The target is a polyketide cyclase: MSFDAHHISQTIRRDPSDIAVFGGNPANLPQWAAGLSEGIRNEEGRWITDSPMGEVEVKFRPGIEFGILDHDVIFPDGTSMHNPLRVLHNDDVSEVVFTVYRLPNVSDEEFARDIAAVEKDLERLRDVLEG

The starting nanobody, numbered sequentially along its chain, is: EVQLVESGGGVVQPGRSLRLSCAASGFTLSDYTMHWVRQAPGKGLEWIGNIIEDGSAFYNPSLKSLVTISRDDSTNTLYLQMNSLRAEDTAIYYCARFSSSSSTFYNLERELSWGKGTLVTVSS

Computed backbone of the complex, before any changes:
């Protein structure tokens, strides 16, 4: 069974490699990802943030040099959520694409709220990189 | 409407045990990951542990030997058993439902539906 997918894109006027290096560095997440604005720290090679659901780990998958910024948010119970995030070349600009999937029993309003939150985060990423 | 109502708090002597309850309505507990979180006076939120859909429970390592989380599906009620209570266990105790509206996790607080809390005071 597939979920409804919504691909959120943001044009950024920077080289794809510059975007990937910045966005693929967990230390930079608090600058643009609102959900991590209170900080992230490195503990013995693991990027950790505190949350009401315990200490969560943010772990990037390999492939930053290819514009793959996919990362997992891993909870103390071992479950995880995956954030698909890509940087695509578009001639003299780049396109950053974040995909959200609508999980079962999610209302239209709830899904729209998540989409809007991602849109704001990507706009902040653009502003940081272009400023 | 999702509602979570904690009960069982109160004043308790050090060394005693206490069981808190969280009555859930508007959803089936076993369909969600459920958390216990506490906040001591003047401190931030401290995660106690959770119980996931299959009944497995996971705990904050600093509290693991002192607490047990369980669930009664027939009454749709979540429990927190606390043993050997100490003064530092004085806090407001909350149950919370984790529910992601997408596969994406950028706003950790918004993924939780919170109860109103129950106060536990450990005092001689």
């Amino acid at each position: 069974m597939s979920f409804d997918a919504h691909h959120i894109s943001q044009t950024i006027r920077r080289d794809p490699s510059d975007i990937a290096v910045f966005g693929g560095n967990p230390a930079n997440l608090p600058q643009w990802a609102a959900g991590l604005s209170e900080g992230i720290r490195n503990e013995e090679g693991r990027w950790i943030t505190d949350s009401p659901m315990g200490e969560v780990e943010v772990k990037f998958r390999p492939g930053i040099e290819f514009g793959i910024l996919d990362h997992d948010v891993i909870f103390p119970d071992g479950t995880s959520m995956h954030n698909p995030l890509r940087v695509l070349h578009n001639d003299d600009v780049s396109e950053v694409v974040f995909t959200v999937y609508r999980l079962p029993n999610v209302s239209d309003e709830e899904f729209a709220r998540d989409i809007a939150a991602v849109e704001k985060d990507l706009e902040r990423l653009r502003d940081v990189l272009e400023g | 409407e999702v509602q979570l109502v904690e009960s069982g708090g109160g004043v308790v002597q050090p060394g005693r045990s206490l069981r808190l309850s969280c009555a859930a309505s508007g959803f089936t507990l076993s369909d969600y990951t459920m958390h216990w979180v506490r906040q001591a006076p003047g401190k931030g939120l401290e995660w106690i542990g959770n119980i996931i859909e299959d009944g497995s429970a996971f705990y904050n390592p600093s509290l693991k030997s002192l607490v047990t989380i369980s669930r009664d599906d027939s009454t749709n009620t979540l429990y927190l058993q606390m043993n050997s209570l100490r003064a530092e266990d004085t806090a407001i105790y909350y149950c919370a439902r984790f529910s992601s509206s997408s596969s994406t996790f950028y706003n950790l607080e918004r993924e939780l539906s919170w109860g109103k809390g129950t106060l536990v005071t450990v005092s001689s």

All structures and binding effects described here are predicted by computation; none has been measured in a laboratory.

## R110L

What happens when R110L swaps a charged CDR3 side chain for a hydrophobic one? The nanobody is predicted to bind better, and this becomes the working design. The arginine only grazes target R113, whereas the leucine's backbone hydrogen-bonds to it. Removing a positive charge may let the loop settle closer. Binder F98 also gains contact with target M81, and binder F105 with target L29 and N83.

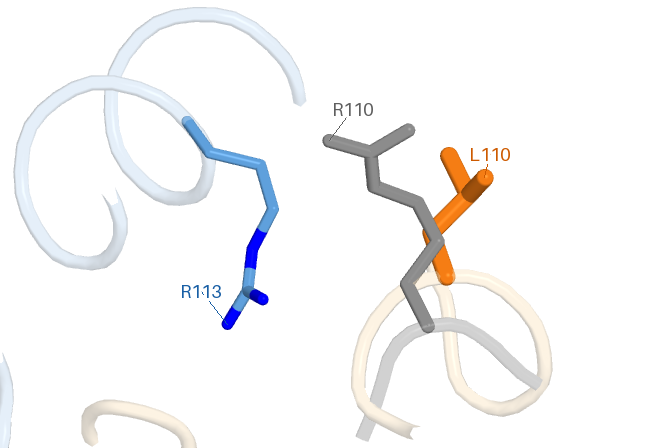
R110L beside target R113, with the old side chain gray, the new one orange and the target blue. Only one of the repeated predictions is pictured each time, with dashes for its possible hydrogen bonds; a bond that most other predictions lack is treated as absent in the text.

## Y106D

Can aspartate stand in for a CDR3 tyrosine? Y106D ranks lower and is dropped. The tyrosine rests against target A33 and shares a backbone hydrogen bond with target G35. Aspartate loses both contacts and sits near target D121, where like charges probably repel.

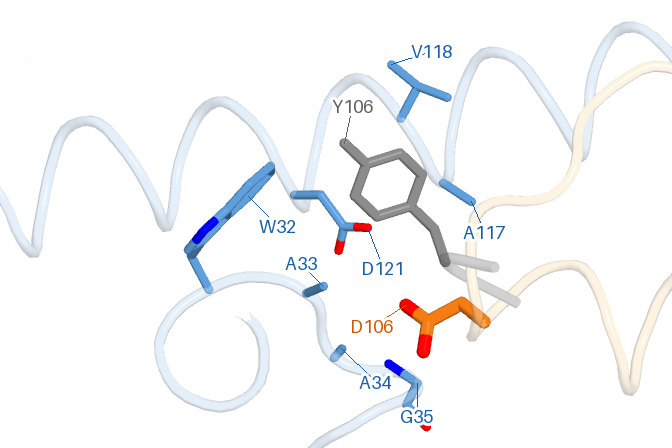
Y106D with target A33, G35 and D121.

## T33K

Does a lysine in CDR1, T33K, make a difference? The prediction is essentially level, so the working design keeps threonine. Threonine skims target D77, and lysine only skims D77 and T79. Elsewhere, binder F98 loses target M81, and binder F105 loses target N83.

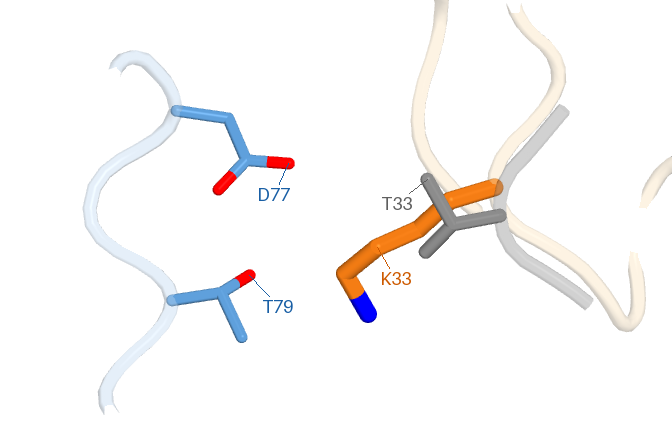
T33K near target D77 and T79.

## L112I

How does CDR3 take L112I, a swap between isomers? This design is expected to be a far weaker binder, and leucine stays. L112 nestles against target P52 and M53. Isoleucine branches closer to the backbone and may fit poorly there, but no reliable model of the complex emerges to confirm that.

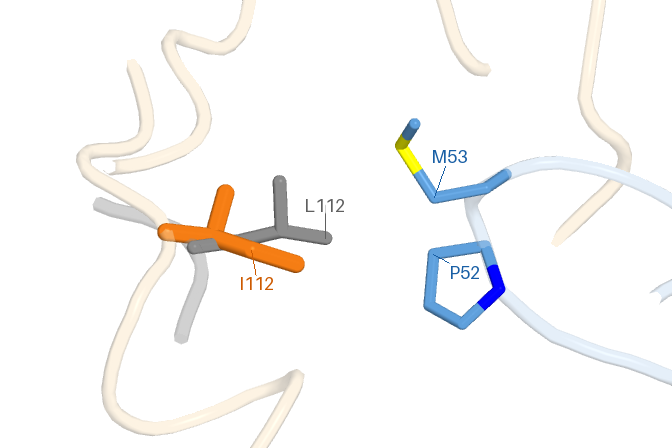
L112I with target P52 and M53.

## S99T

Is there room in CDR3 for the extra methyl group of S99T? The calculation disfavors it, so serine remains. S99 hydrogen-bonds to target E110 and, through its backbone, to target R113. Threonine keeps a hydroxyl yet only brushes E110, suggesting that its bulk upsets the bonding geometry.

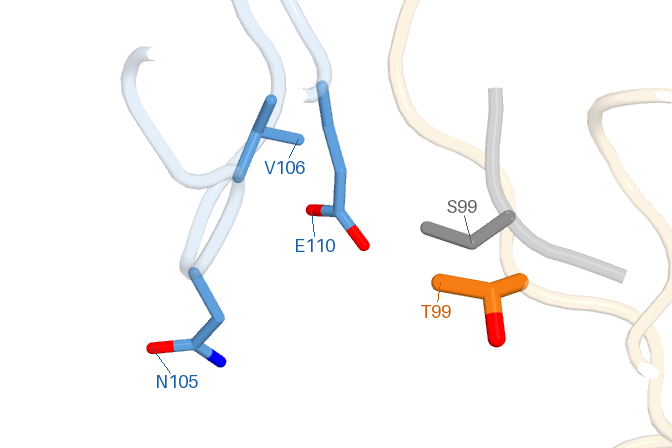
S99T near target N105, V106 and E110.

## D31Y

What if D31Y puts an aromatic ring in place of a CDR1 acid? The design ranks far lower and is set aside. Aspartate has only marginal contact with target N105, and the tyrosine variant cannot be placed on the target with confidence. The contacts do not explain so large a drop.

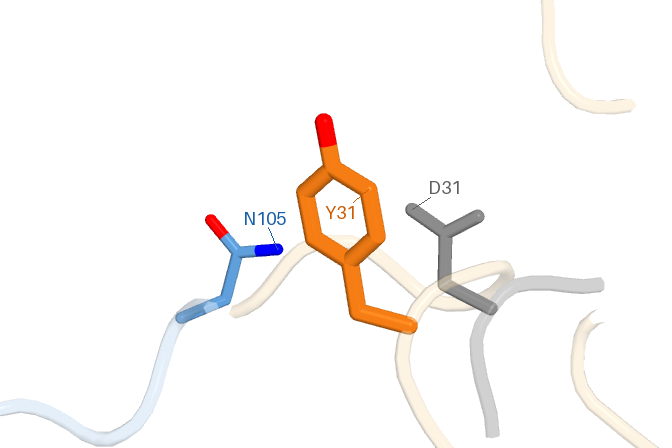
D31Y beside target N105.

## S103T

How does a branched side chain fare mid-CDR3, with S103T? It comes out behind in the prediction and is not kept. Serine lies against target F98, while threonine meets target Y101 instead. Binder S101 and S102 gain contacts with target V106 and D114, respectively, but the binder's own F98 loses target M81. The loop seems to shift into a less suitable arrangement.

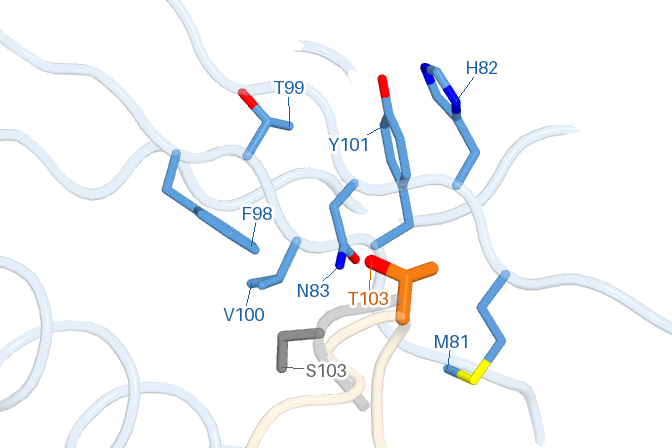
S103T with target M81, F98 and Y101.

## E111S

What does trimming a CDR3 glutamate to serine do? E111S is favored by the calculation and joins R110L in the working design. Glutamate holds a negative charge close to target D114, while serine merely brushes target R113. Relief from repulsion is the likely benefit, and binder S102 also gains packing against target Y101.

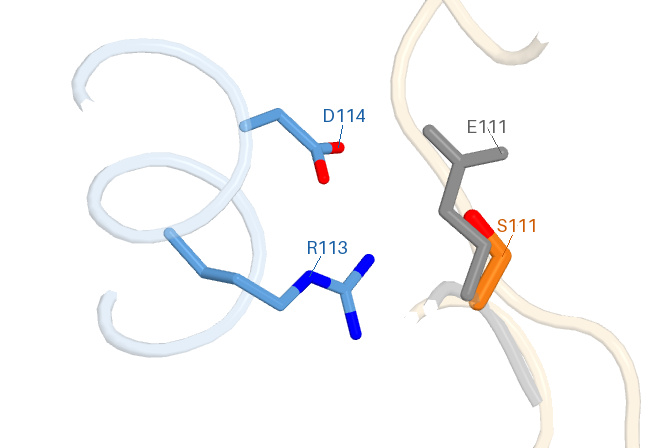
E111S near target R113 and D114.

## T104D

Does an acid suit the middle of CDR3? T104D is predicted to bind worse, so threonine stays. T104 leans on hydrophobic target M81, whereas aspartate makes only glancing contact with target D114 and A117. Binder S102 also loses its hydrogen bonds to the backbone of target Y101, so the charge may unsettle its neighbors too.

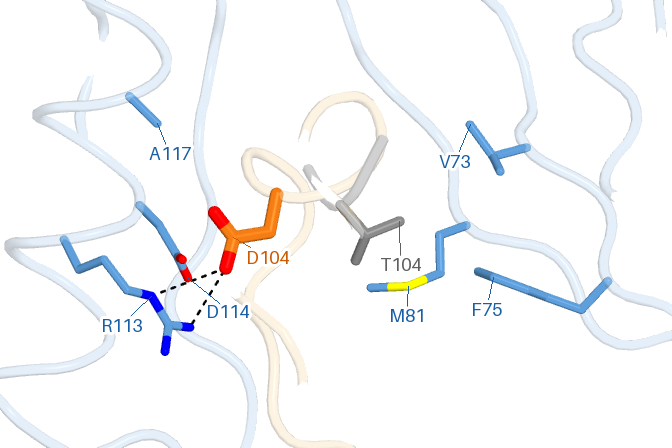
T104D with target M81, D114 and A117.

## S99R

What about a long, positive side chain in CDR3, through S99R? The design ranks lower and is discarded. Arginine forms salt bridges with target E110 and D114, but approaches positive target R113 and gives up serine's hydrogen bonds. The salt bridge from binder R97 to target E110 disappears, as do hydrogen bonds from binder Y32 to target N105 and from the S101 backbone to target D114. The new pairings apparently cost more than they return.

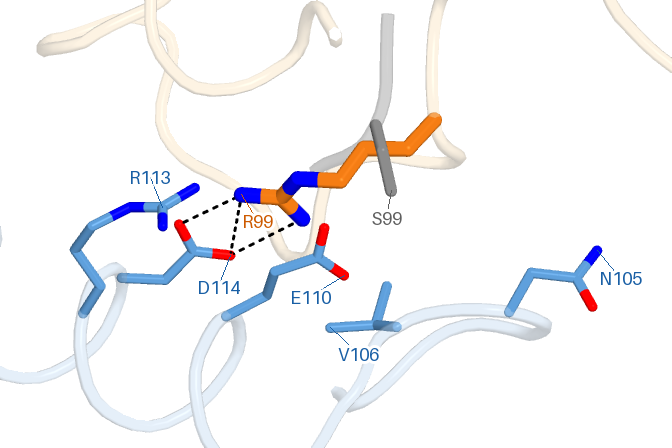
S99R among target E110, R113 and D114.

## S101Y

Can CDR3 accommodate the large ring of S101Y? Predicted binding is far worse, and the working design keeps serine. S101 hydrogen-bonds to target D114 through both side chain and backbone. Tyrosine lies against target M81 instead, probably because it cannot fit the original space. Binder Y32, R97 and S99 also lose their polar links to target N105, E110 and R113, respectively.

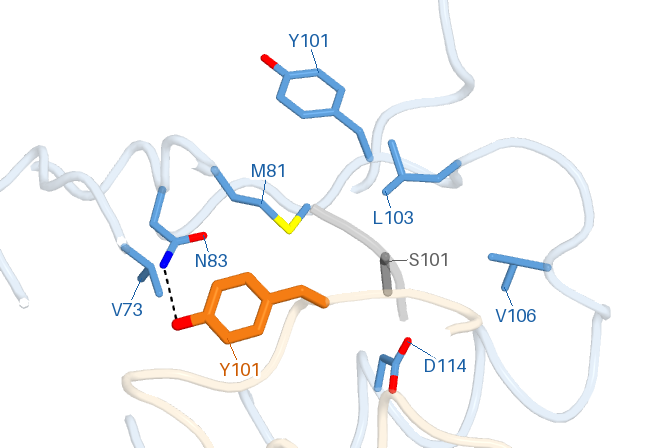
S101Y with target M81 and D114.

## S100P

What comes of stiffening CDR3 with S100P? The replacement is disfavored by the calculation and left out. Proline trades serine's hydrogen bond to target D114 for contact with target L103. Binder S101 and S102 find new backbone hydrogen bonds, but binder Y32 loses target N105 and binder R97 loses target E110. Proline's constrained backbone may reshape the loop at their expense.

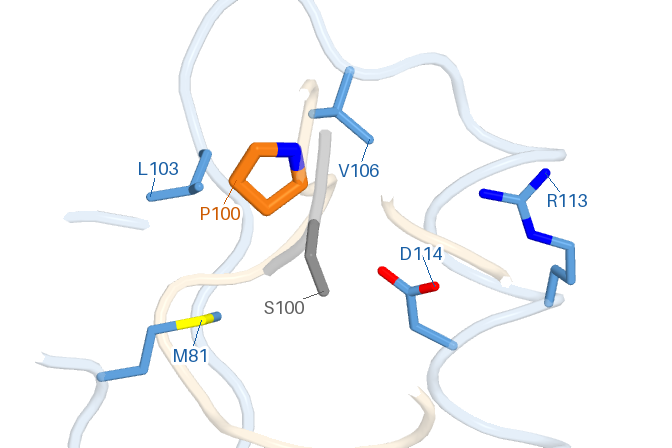
S100P near target L103, V106 and D114.

## I52A

Does shortening a CDR2 side chain with I52A matter? The design ranks about the same, and isoleucine is retained. Alanine gives up the contact with target D77. Meanwhile binder S103 gains a hydrogen bond to the backbone of target T99, and binder T104 meets target D114. Either these compensate or the original contact contributes little.

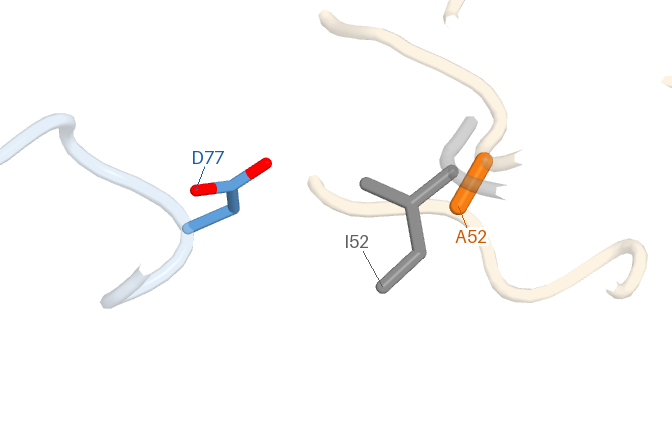
I52A beside target D77.

## T33K with S111

How does T33K fare now that the working design carries E111S? It comes out ahead in the prediction and is carried forward. Where threonine hardly reaches target D77, the long lysine now lies against target T79, and the earlier contact losses do not recur. A positive charge may also suit the neighborhood of D77. The replacement's value seems to depend on the surrounding sequence, though the contacts show no direct link to S111.

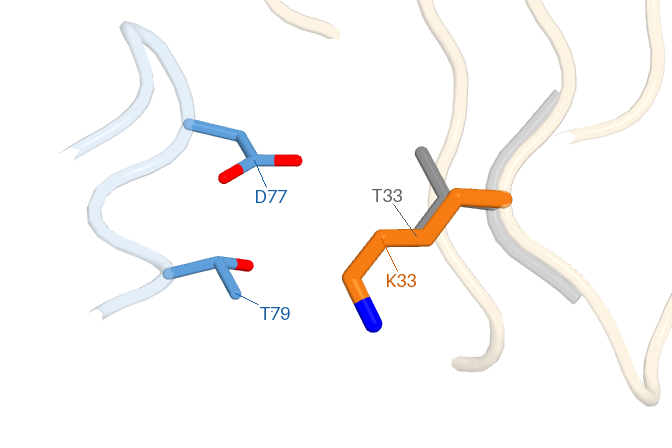
T33K in the S111 background, with target D77 and T79.

## Y32F

What does removing a CDR1 hydroxyl with Y32F change? The calculation shows no clear preference, so tyrosine stays. Phenylalanine cannot hydrogen-bond to the backbone of target N105 as tyrosine does, but its ring still rests against that residue. That bond alone appears to add little.

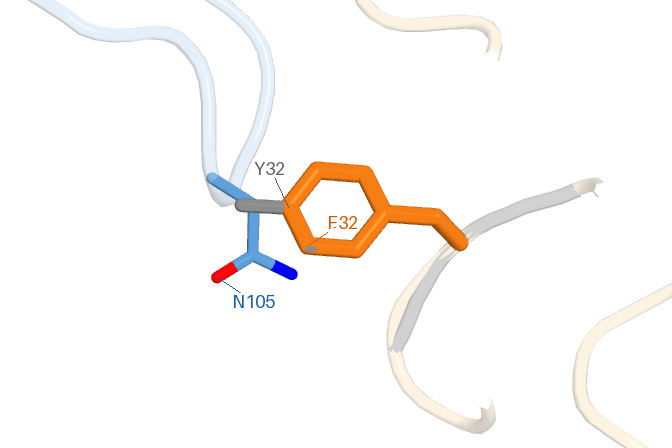
Y32F beside target N105.

## S111R

Would a positive charge suit the CDR3 position that once held glutamate? S111R is expected to give a weaker binder and is not adopted. Unlike serine, which just skims target R113, arginine reaches target M53 and forms a salt bridge with target D114. However, binder Y32 loses target N105, and binder R97 loses target E110. With glutamate and arginine both behind serine, a small neutral residue seems the better fit.

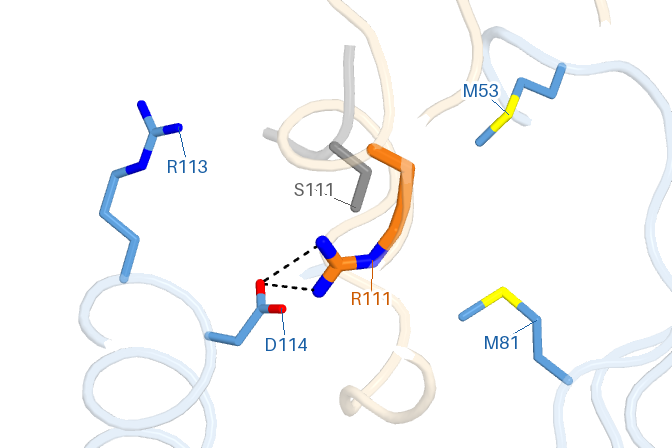
S111R with target M53, R113 and D114.

## L112H

Can a polar ring replace leucine late in CDR3? L112H ranks far lower, leaving the working design unchanged. Leucine presses against target M53, while histidine finds no stable partner. Binder W114 picks up M53, but binder F98 loses target M81, and binder Y32 and S99 lose hydrogen bonds to target N105 and R113. Together with L112I, this suggests that both leucine's shape and its hydrophobicity matter.

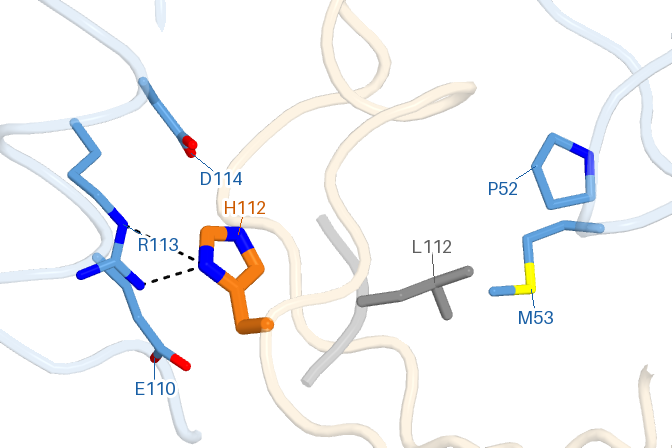
L112H near target P52 and M53.

## What this target wants

The best design combines T33K, R110L and E111S, and is predicted to bind far better than the start, with a confidently modelled interface: EVQLVESGGGVVQPGRSLRLSCAASGFTLSDYKMHWVRQAPGKGLEWIGNIIEDGSAFYNPSLKSLVTISRDDSTNTLYLQMNSLRAEDTAIYYCARFSSSSSTFYNLELSLSWGKGTLVTVSS

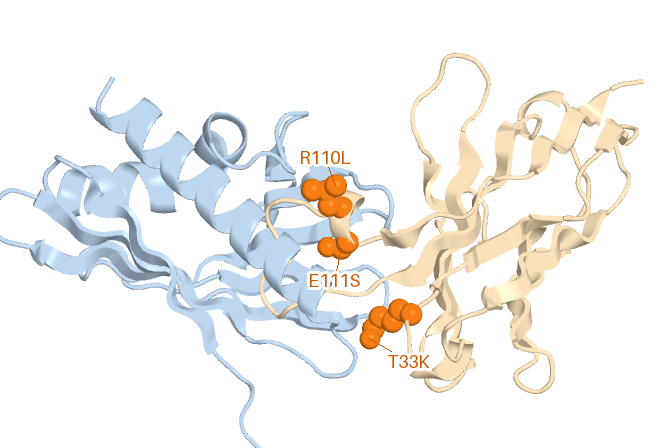
The final complex, with the target pale blue, the binder pale orange, and T33K, R110L and E111S as orange spheres.

The predictions favor hydrophobic cover for target P52 and M53, supplied by binder F98, L108 and especially L112, alongside framework L45, W47 and W114. Binder F105 adds an aromatic ring against target L29, L36, H71 and V73, and binder Y106 lies along target A33 and G35. Of these, only positions 106 and 112 are tested by replacement.

Around target E110, R113 and D114, the calculations favor small hydrogen-bonding serines at binder positions 99 to 101, an intact R97 salt bridge, and uncharged residues at 110 and 111. They also prefer keeping binder D31, S103 and T104, and adding K33 once S111 is present. Binder I52 and the Y32 hydroxyl look dispensable individually.

They disfavor acids near target D114 or D121, and extra bulk or rigidity in the serine-rich stretch of CDR3. Even a new salt bridge is predicted to be a poor trade here when it displaces the existing polar network.